A tyrosine on a short strand is the landmark of this site on an HTH domain-containing protein from Actinomycetes. A nanobody's framework pairs with that strand, backbone to backbone, while its CDR loops reach toward the neighboring helices. Every structure and binding effect described here is predicted by computation, not measured.

Target: MARPKLLTSSQLADELGISRRSVARYVQAGILVPELYTPGGQGRFDLADSKEQLRAHSRKQRED

Starting nanobody: QVQLVESGGGVVQPGRSLRLSCAASGFTGPLLGMGWYRQAPGKQRELVAYIIIINGYIRYADSVKGRFTISRDNSKNTMYLQMNSLKPEDTAVYYCARQERTGGGSFYWGQGTQVTVSS

Structure prediction before any mutation:
Amino acid sequence: MARPKLLTSSQLADELGISRRSVARYVQAGILVPELYTPGGQGRFDLADSKEQLRAHSRKQRED
Amino acid sequence: QVQLVESGGGVVQPGRSLRLSCAASGFTGPLLGMGWYRQAPGKQRELVAYIIIINGYIRYADSVKGRFTISRDNSKNTMYLQMNSLKPEDTAVYYCARQERTGGGSFYWGQGTQVTVSS
Repeated sequence: MARPKLLTSSQLADELGISRRSVARYVQAGILVPELYTPGGQGRFDLADSKEQLRAHSRKQRED
Repeated sequence: QVQLVESGGGVVQPGRSLRLSCAASGFTGPLLGMGWYRQAPGKQRELVAYIIIINGYIRYADSVKGRFTISRDNSKNTMYLQMNSLKPEDTAVYYCARQERTGGGSFYWGQGTQVTVSS
């Protein structure tokens, strides 16, 4: 059984080497989407999926 | 004013299919993303499938890859979730989620539709 490796926005920022504000901006701009939401409405992120979402975003910008 | 209307939930046997629909109305801002989350009793609301509009990226939860397909019909402002090869583990309330710029980047949620997979 695989365990979820879900990160807070702060933990995701640390793993990606960017600020927490940048993670928040990506979520607000619809570039990142949380894997799950806690009962308090806080998002949790998968690191590998978040990296791929950012890669997909970078590819689209280069094609435009 | 804004509205998300879900349909297509029900009780089915394992191995069967269901198709969920989510019709959106009243939204005026740029669409940023849309998808489906689900919540089983005692669990948190978890992503099933999601479309990021700016680049067309589609994310599926590992547990549904190869079985579920998200799609949209822009002319009807409607999103779908085709659920094939349903398993008891898929039993949950499925929520339509929509992210709009005018909502400050926050998600709008439907009321949810129950999917029950039971023999």

Numbering is sequential along each chain, not an antibody scheme. Each mutant is made from, and compared with, the best design so far.

## Mutant 1

Binder L32 touches target A29, binder R59 forms salt bridges with target E35 and D49, and binder F107 rests against target V33, P34 and Y37. What do L32F, R59Y and F107L do together?

They are expected to hurt. No reliable bound arrangement emerges, so any reason is an inference: tyrosine cannot replace arginine's positive charge beside the acidic pair.

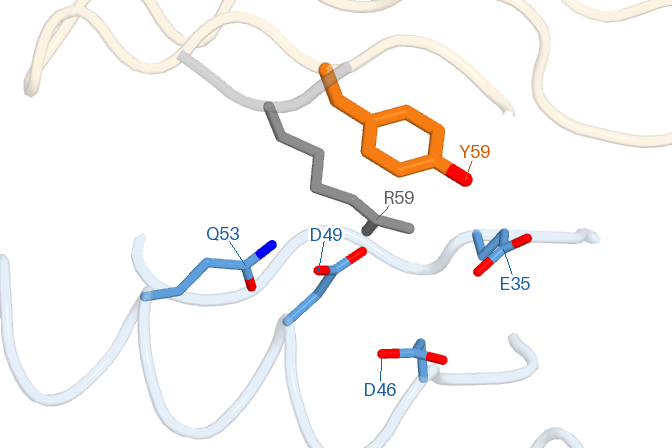
R59Y near target E35 and D49, with the old side chain gray, the new one orange and target residues blue. In every panel, a dashed line is a polar contact in that particular model; the discussion ignores those that don't recur across predictions.

## Mutant 2

Binder I52 lies against target Q53, while binder R101 grazes target Q28 and A29, and binder G104 grazes target Q28. How do I52L, R101H and G104L fare?

Predicted affinity is about the same, and the starting design stays. Binder L52 keeps target Q53 and adds V33, and binder N55 reaches target H57. Neither new CDR3 residue makes a lasting contact, suggesting that the old ones contribute little.

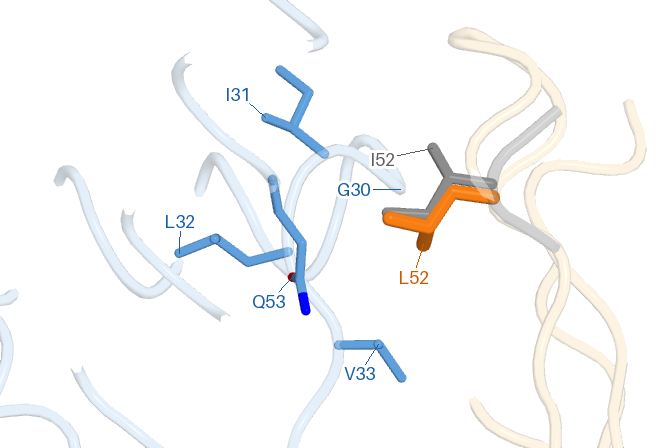
I52L beside target V33 and Q53.

## Mutant 3

Binder Y57 lies along a target helix at E52, Q53 and A56. What if Y57I joins R59L, at the salt bridges, and R101F, on the fringe near target Q28 and A29?

The combination is computed to be strongly unfavorable, and its placement is uncertain. Losing both a broad ring on the helix and a charge at the acidic pair is the likely cause.

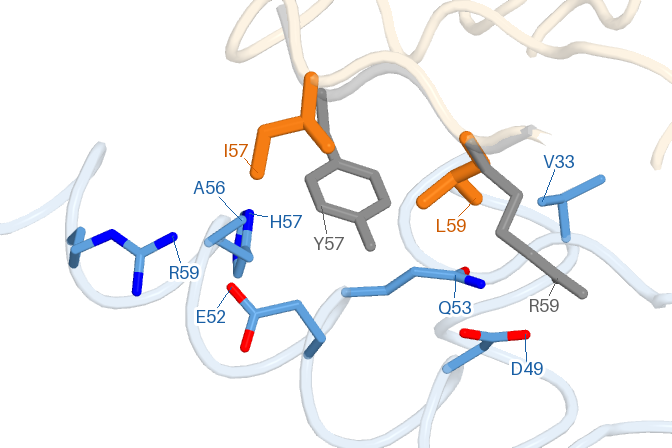
Y57I and R59L overlaid on the earlier pose, near target D49, E52, Q53 and A56.

## Mutant 4

Binder N55 touches target K60, and binder R59 pairs with target E35 and D49. What follows from N55L with R59N?

Predicted affinity is lower, with no dependable picture of the new contacts. Asparagine at binder position 59 is polar but short and neutral, so it probably serves the carboxylates poorly. N55L may contribute too.

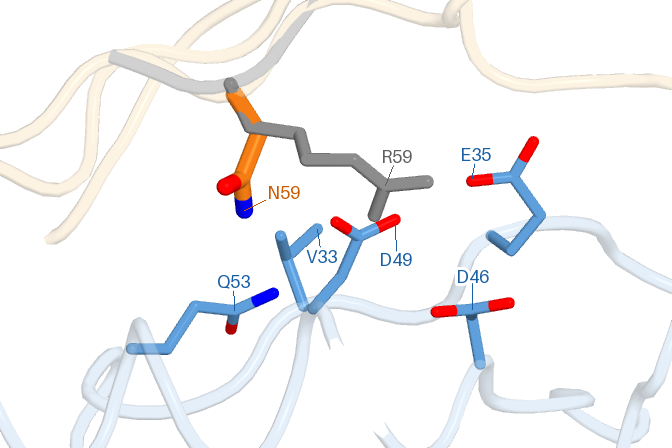
R59N overlaid on the earlier pose, near target E35 and D49.

## Mutant 5

Binder L32 meets target A29, binder Y57 covers target E52, Q53 and A56, and binder F107 meets target V33, P34 and Y37. What is the effect of L32T, Y57R and F107K?

This set is expected to hurt badly, and the complex cannot be modelled with confidence. Binder R59 is still present, so it is evidently not enough. Trading hydrophobic surfaces for polar or charged ones plausibly costs too much packing.

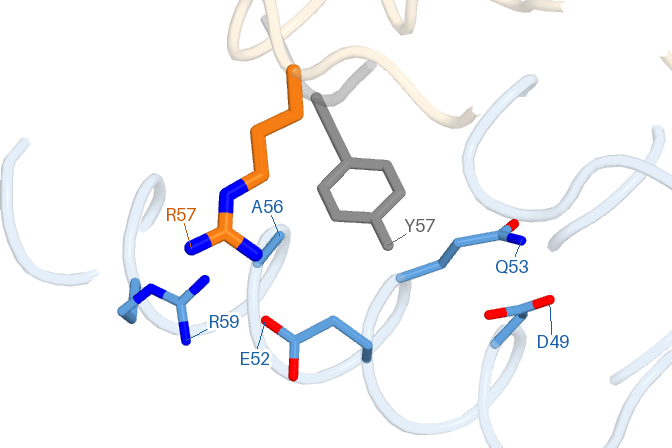
Y57R overlaid on the earlier pose, near target E52, Q53 and A56.

## Mutant 6

In the binder's CDR3, T102 and S106 have no lasting target contact, and G105 only brushes target V27 and Q28. How does the design respond to T102P, G105A and S106A?

Predicted affinity is far lower, and no trustworthy pose results. The old contacts do not explain this. Adding a proline and removing a glycine both restrict the backbone, which may deny the loop a shape it needs.

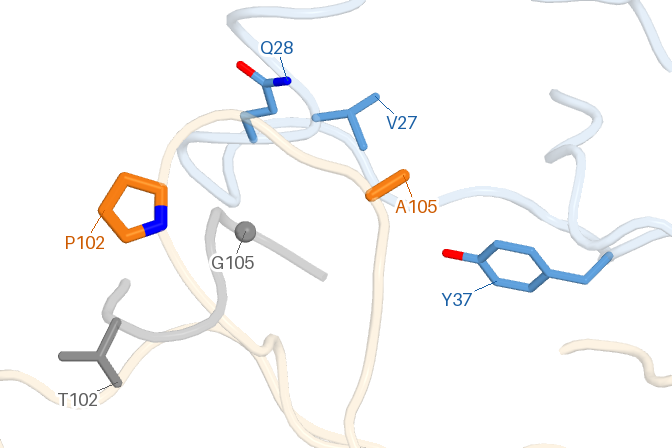
G105A and T102P overlaid on the earlier pose, with target V27, Q28 and Y37.

## Mutant 7

Binder Y50 sits on target V33, and binder R59 bridges target E35 and D49. What happens with Y50Q and R59N?

The pair is computed to be very unfavorable, leaving the binding geometry unresolved. Presumably glutamine covers the valine less well than a ring does, compounding the missing charge.

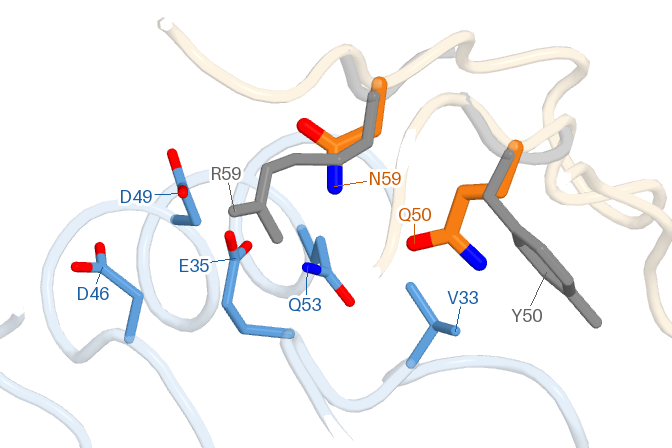
R59N and Y50Q overlaid on the earlier pose, near target V33, E35 and D49.

## Mutant 8

L32F enlarges the binder side chain touching target A29, while R59N shortens the one paired with target E35 and D49. Where does that leave the design?

Its predicted affinity is much lower, and its contacts cannot be assigned reliably. Lost salt bridges are again a likely cause. The drop exceeds that of mutant 4, but mutant 1 also carries L32F with a smaller drop, so phenylalanine alone is a doubtful explanation.

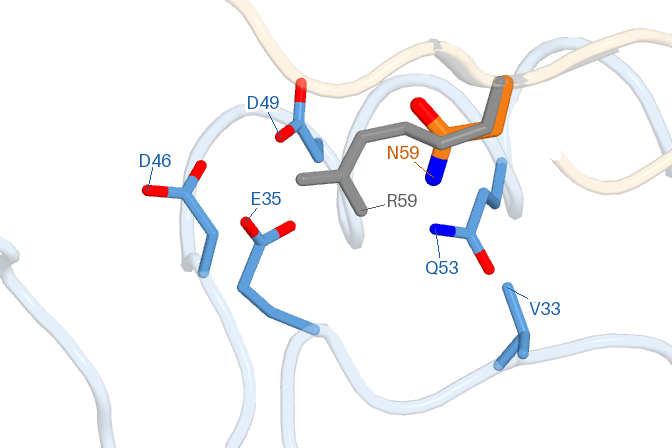
R59N overlaid on the earlier pose, with target E35, D46 and D49.

## Mutant 9

Binder Y50 touches target V33, binder I52 touches target Q53, and binder R59 holds the acidic pair. What comes of Y50F, I52S and R59Q?

These substitutions are expected to hurt, and no clear pose emerges. Phenylalanine preserves the ring, so suspicion falls more on glutamine's lack of charge and serine's small surface.

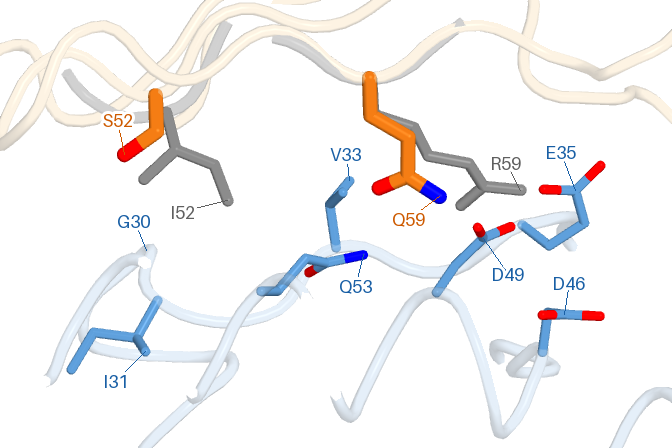
I52S and R59Q overlaid on the earlier pose, near target E35, D49 and Q53.

## Mutant 10

Binder M34 has no persistent target contact, binder N55 touches target K60, and binder Q99 hydrogen-bonds to the backbone of target V27. What do M34E, N55S and Q99K bring?

Predicted affinity is higher, and this becomes the best design so far. Binder S55 settles against target A56 and H57, binder K99 keeps the backbone bond, and binder E34 still has no steady partner on the target. The smaller serine may fit the helix more closely, though no substitution can be credited alone.

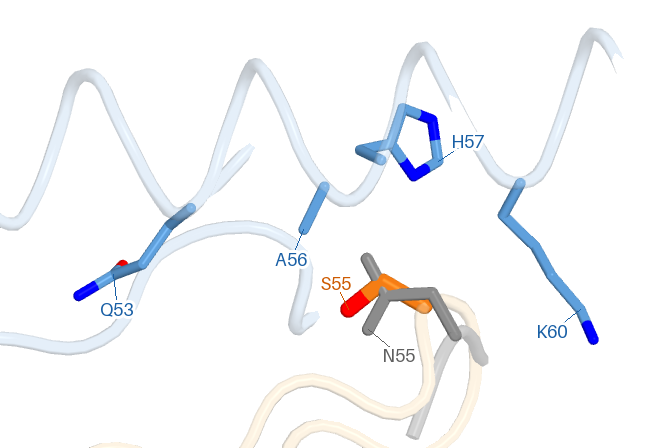
N55S beside target A56, H57 and K60.

## Mutant 11

Binder S55 now meets target A56 and H57, while binder G105 skims target Q28. How do S55A and G105L compare?

They are computed to be about neutral and are not kept. Binder A55 retains only target A56, but binder L105 reaches target A24, V27 and Q28, and binder K99 also touches target Q28. Gains and losses may cancel, or both may be small.

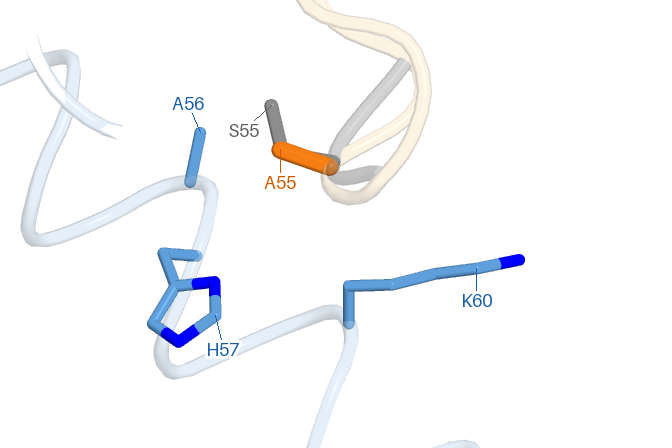
S55A beside target A56, H57 and K60.

## Mutant 12

Binder R59 pairs with target E35 and D49, and binder K99 bonds to the backbone of target V27. What results from R59H with K99F?

They are expected to hurt greatly. Binder H59 still hydrogen-bonds to both acids, but the salt bridges are gone. Binder F99 trades the backbone bond for packing against target V27, Q28 and G30, and binder F107 loses target V33. Histidine is mostly neutral, which suggests that charge matters beyond hydrogen bonding, although K99F could share the cost.

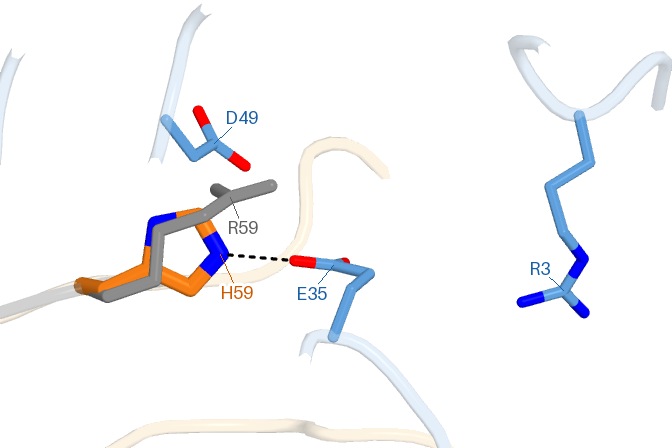
R59H with target R3, E35 and D49.

## Mutant 13

Binder S106 makes no sustained target contact, and binder F107 leans on target V33 and Y37. What if both become glutamine, through S106Q and F107Q?

The change is computed to be favorable, making this the best design so far. Binder Q107 hydrogen-bonds to target Y37, while binder Q106 gains no steady contact. An amide may suit the tyrosine's polar edge, though an effect of Q106 on the loop remains possible.

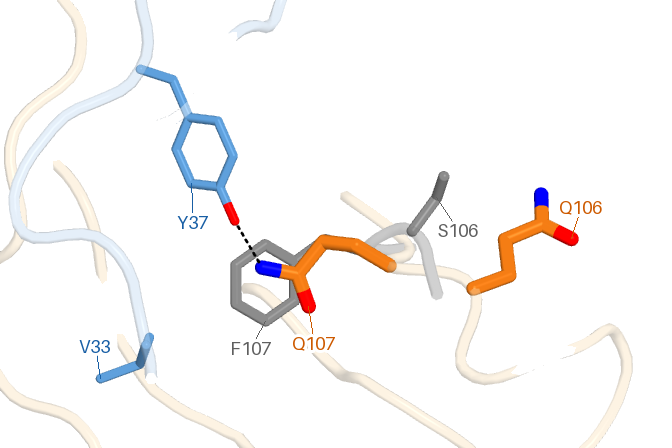
F107Q and S106Q with target V33 and Y37.

## Mutant 14

The backbone of binder G104 now hydrogen-bonds to target Q28, which binder G105 lightly touches. What do G104H and G105S do?

Predicted affinity hardly moves, so the glycines stay. Binder S105 touches target Q28 and bonds to its backbone, and binder K99 meets target Q28 and G30. However, binder H104 has no lasting contact, and binder Q107 loses its bond to target Y37. This looks like an even exchange.

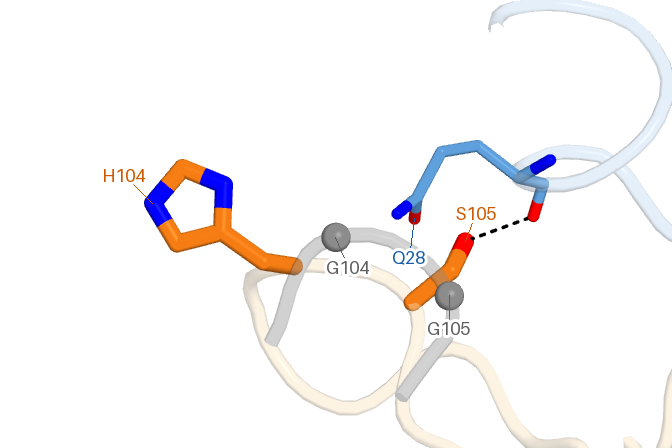
G105S and G104H near target Q28.

## Mutant 15

Binder Y50 covers target V33, binder R59 engages the acidic pair, and binder K99 now only grazes target V27, Q28 and G30. How do Y50L, R59N and K99I turn out?

Predicted affinity is far lower, and the nanobody cannot be placed with confidence. As in mutant 7, removing the ring and the arginine together probably explains much of the loss.

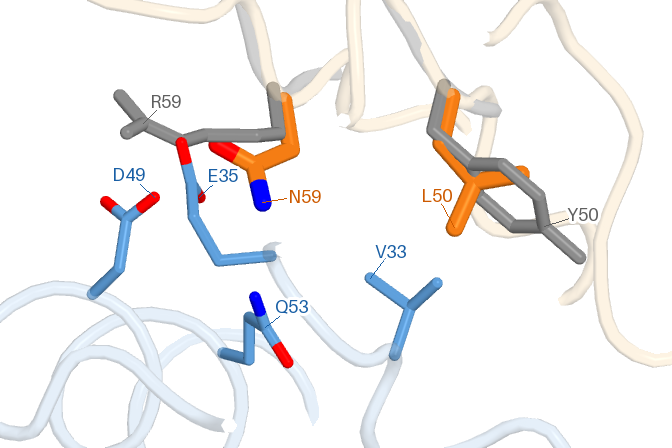
R59N and Y50L overlaid on the earlier pose, near target V33, E35 and D49.

## Mutant 16

Binder Y57 rests on target E52, Q53 and A56, binder R59 bridges the acids, and binder Q107 bonds to target Y37. What is the outcome of Y57L, R59Y and Q107W?

The set is computed to be highly unfavorable, with no settled pose. The new rings apparently cannot make up for the charge, helix coverage and amide given away.

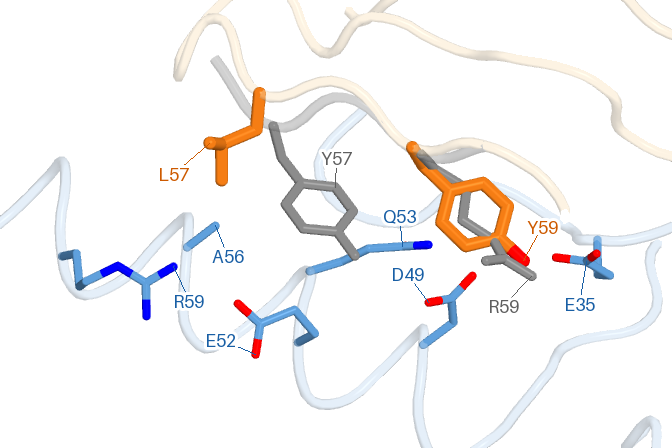
R59Y and Y57L overlaid on the earlier pose, near target E35, D49, E52 and A56.

## The design and its site

The overall best is mutant 13, carrying M34E, N55S, Q99K, S106Q and F107Q. Its predicted affinity is far higher than the starting design's, and its interface is modelled with moderate confidence.

Final nanobody: QVQLVESGGGVVQPGRSLRLSCAASGFTGPLLGEGWYRQAPGKQRELVAYIIIISGYIRYADSVKGRFTISRDNSKNTMYLQMNSLKPEDTAVYYCARKERTGGGQQYWGQGTQVTVSS

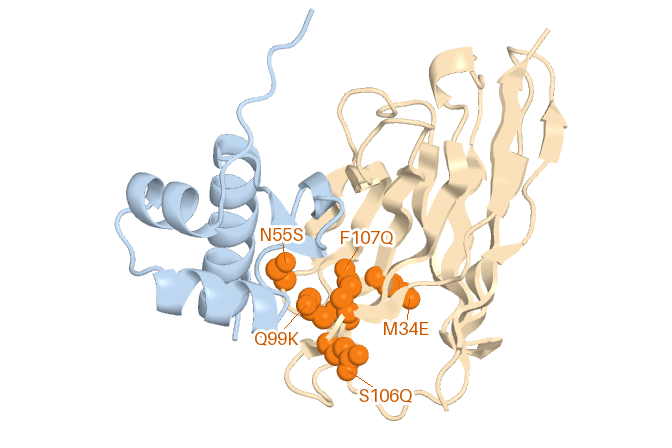
The whole final complex, with the target pale blue, the binder pale orange and side chains that differ from the start as orange spheres.

The predictions favor arginine at binder position 59, facing target E35 and D49. Every mutant replacing it has lower predicted affinity, though none changes it alone. With the same caveat, they favor binder Y57 on the helix at target E52, Q53 and A56, and binder Y50 on target V33.

The binder's framework residues Y37, Q44, R45, L47 and W109 hold the target stretch from P34 to P39 through packing and hydrogen bonds to its backbone; alternatives there are untested. Around this core, the favored combinations put a small serine at binder position 55, lysine at 99 and glutamine at 107, within reach of target Y37.

Binder positions 104 and 105 accept larger residues, but with no predicted gain. The predictions argue against neutralizing binder position 59, stripping the aromatic rings from CDR2, or combining proline at binder position 102 with alanines at 105 and 106.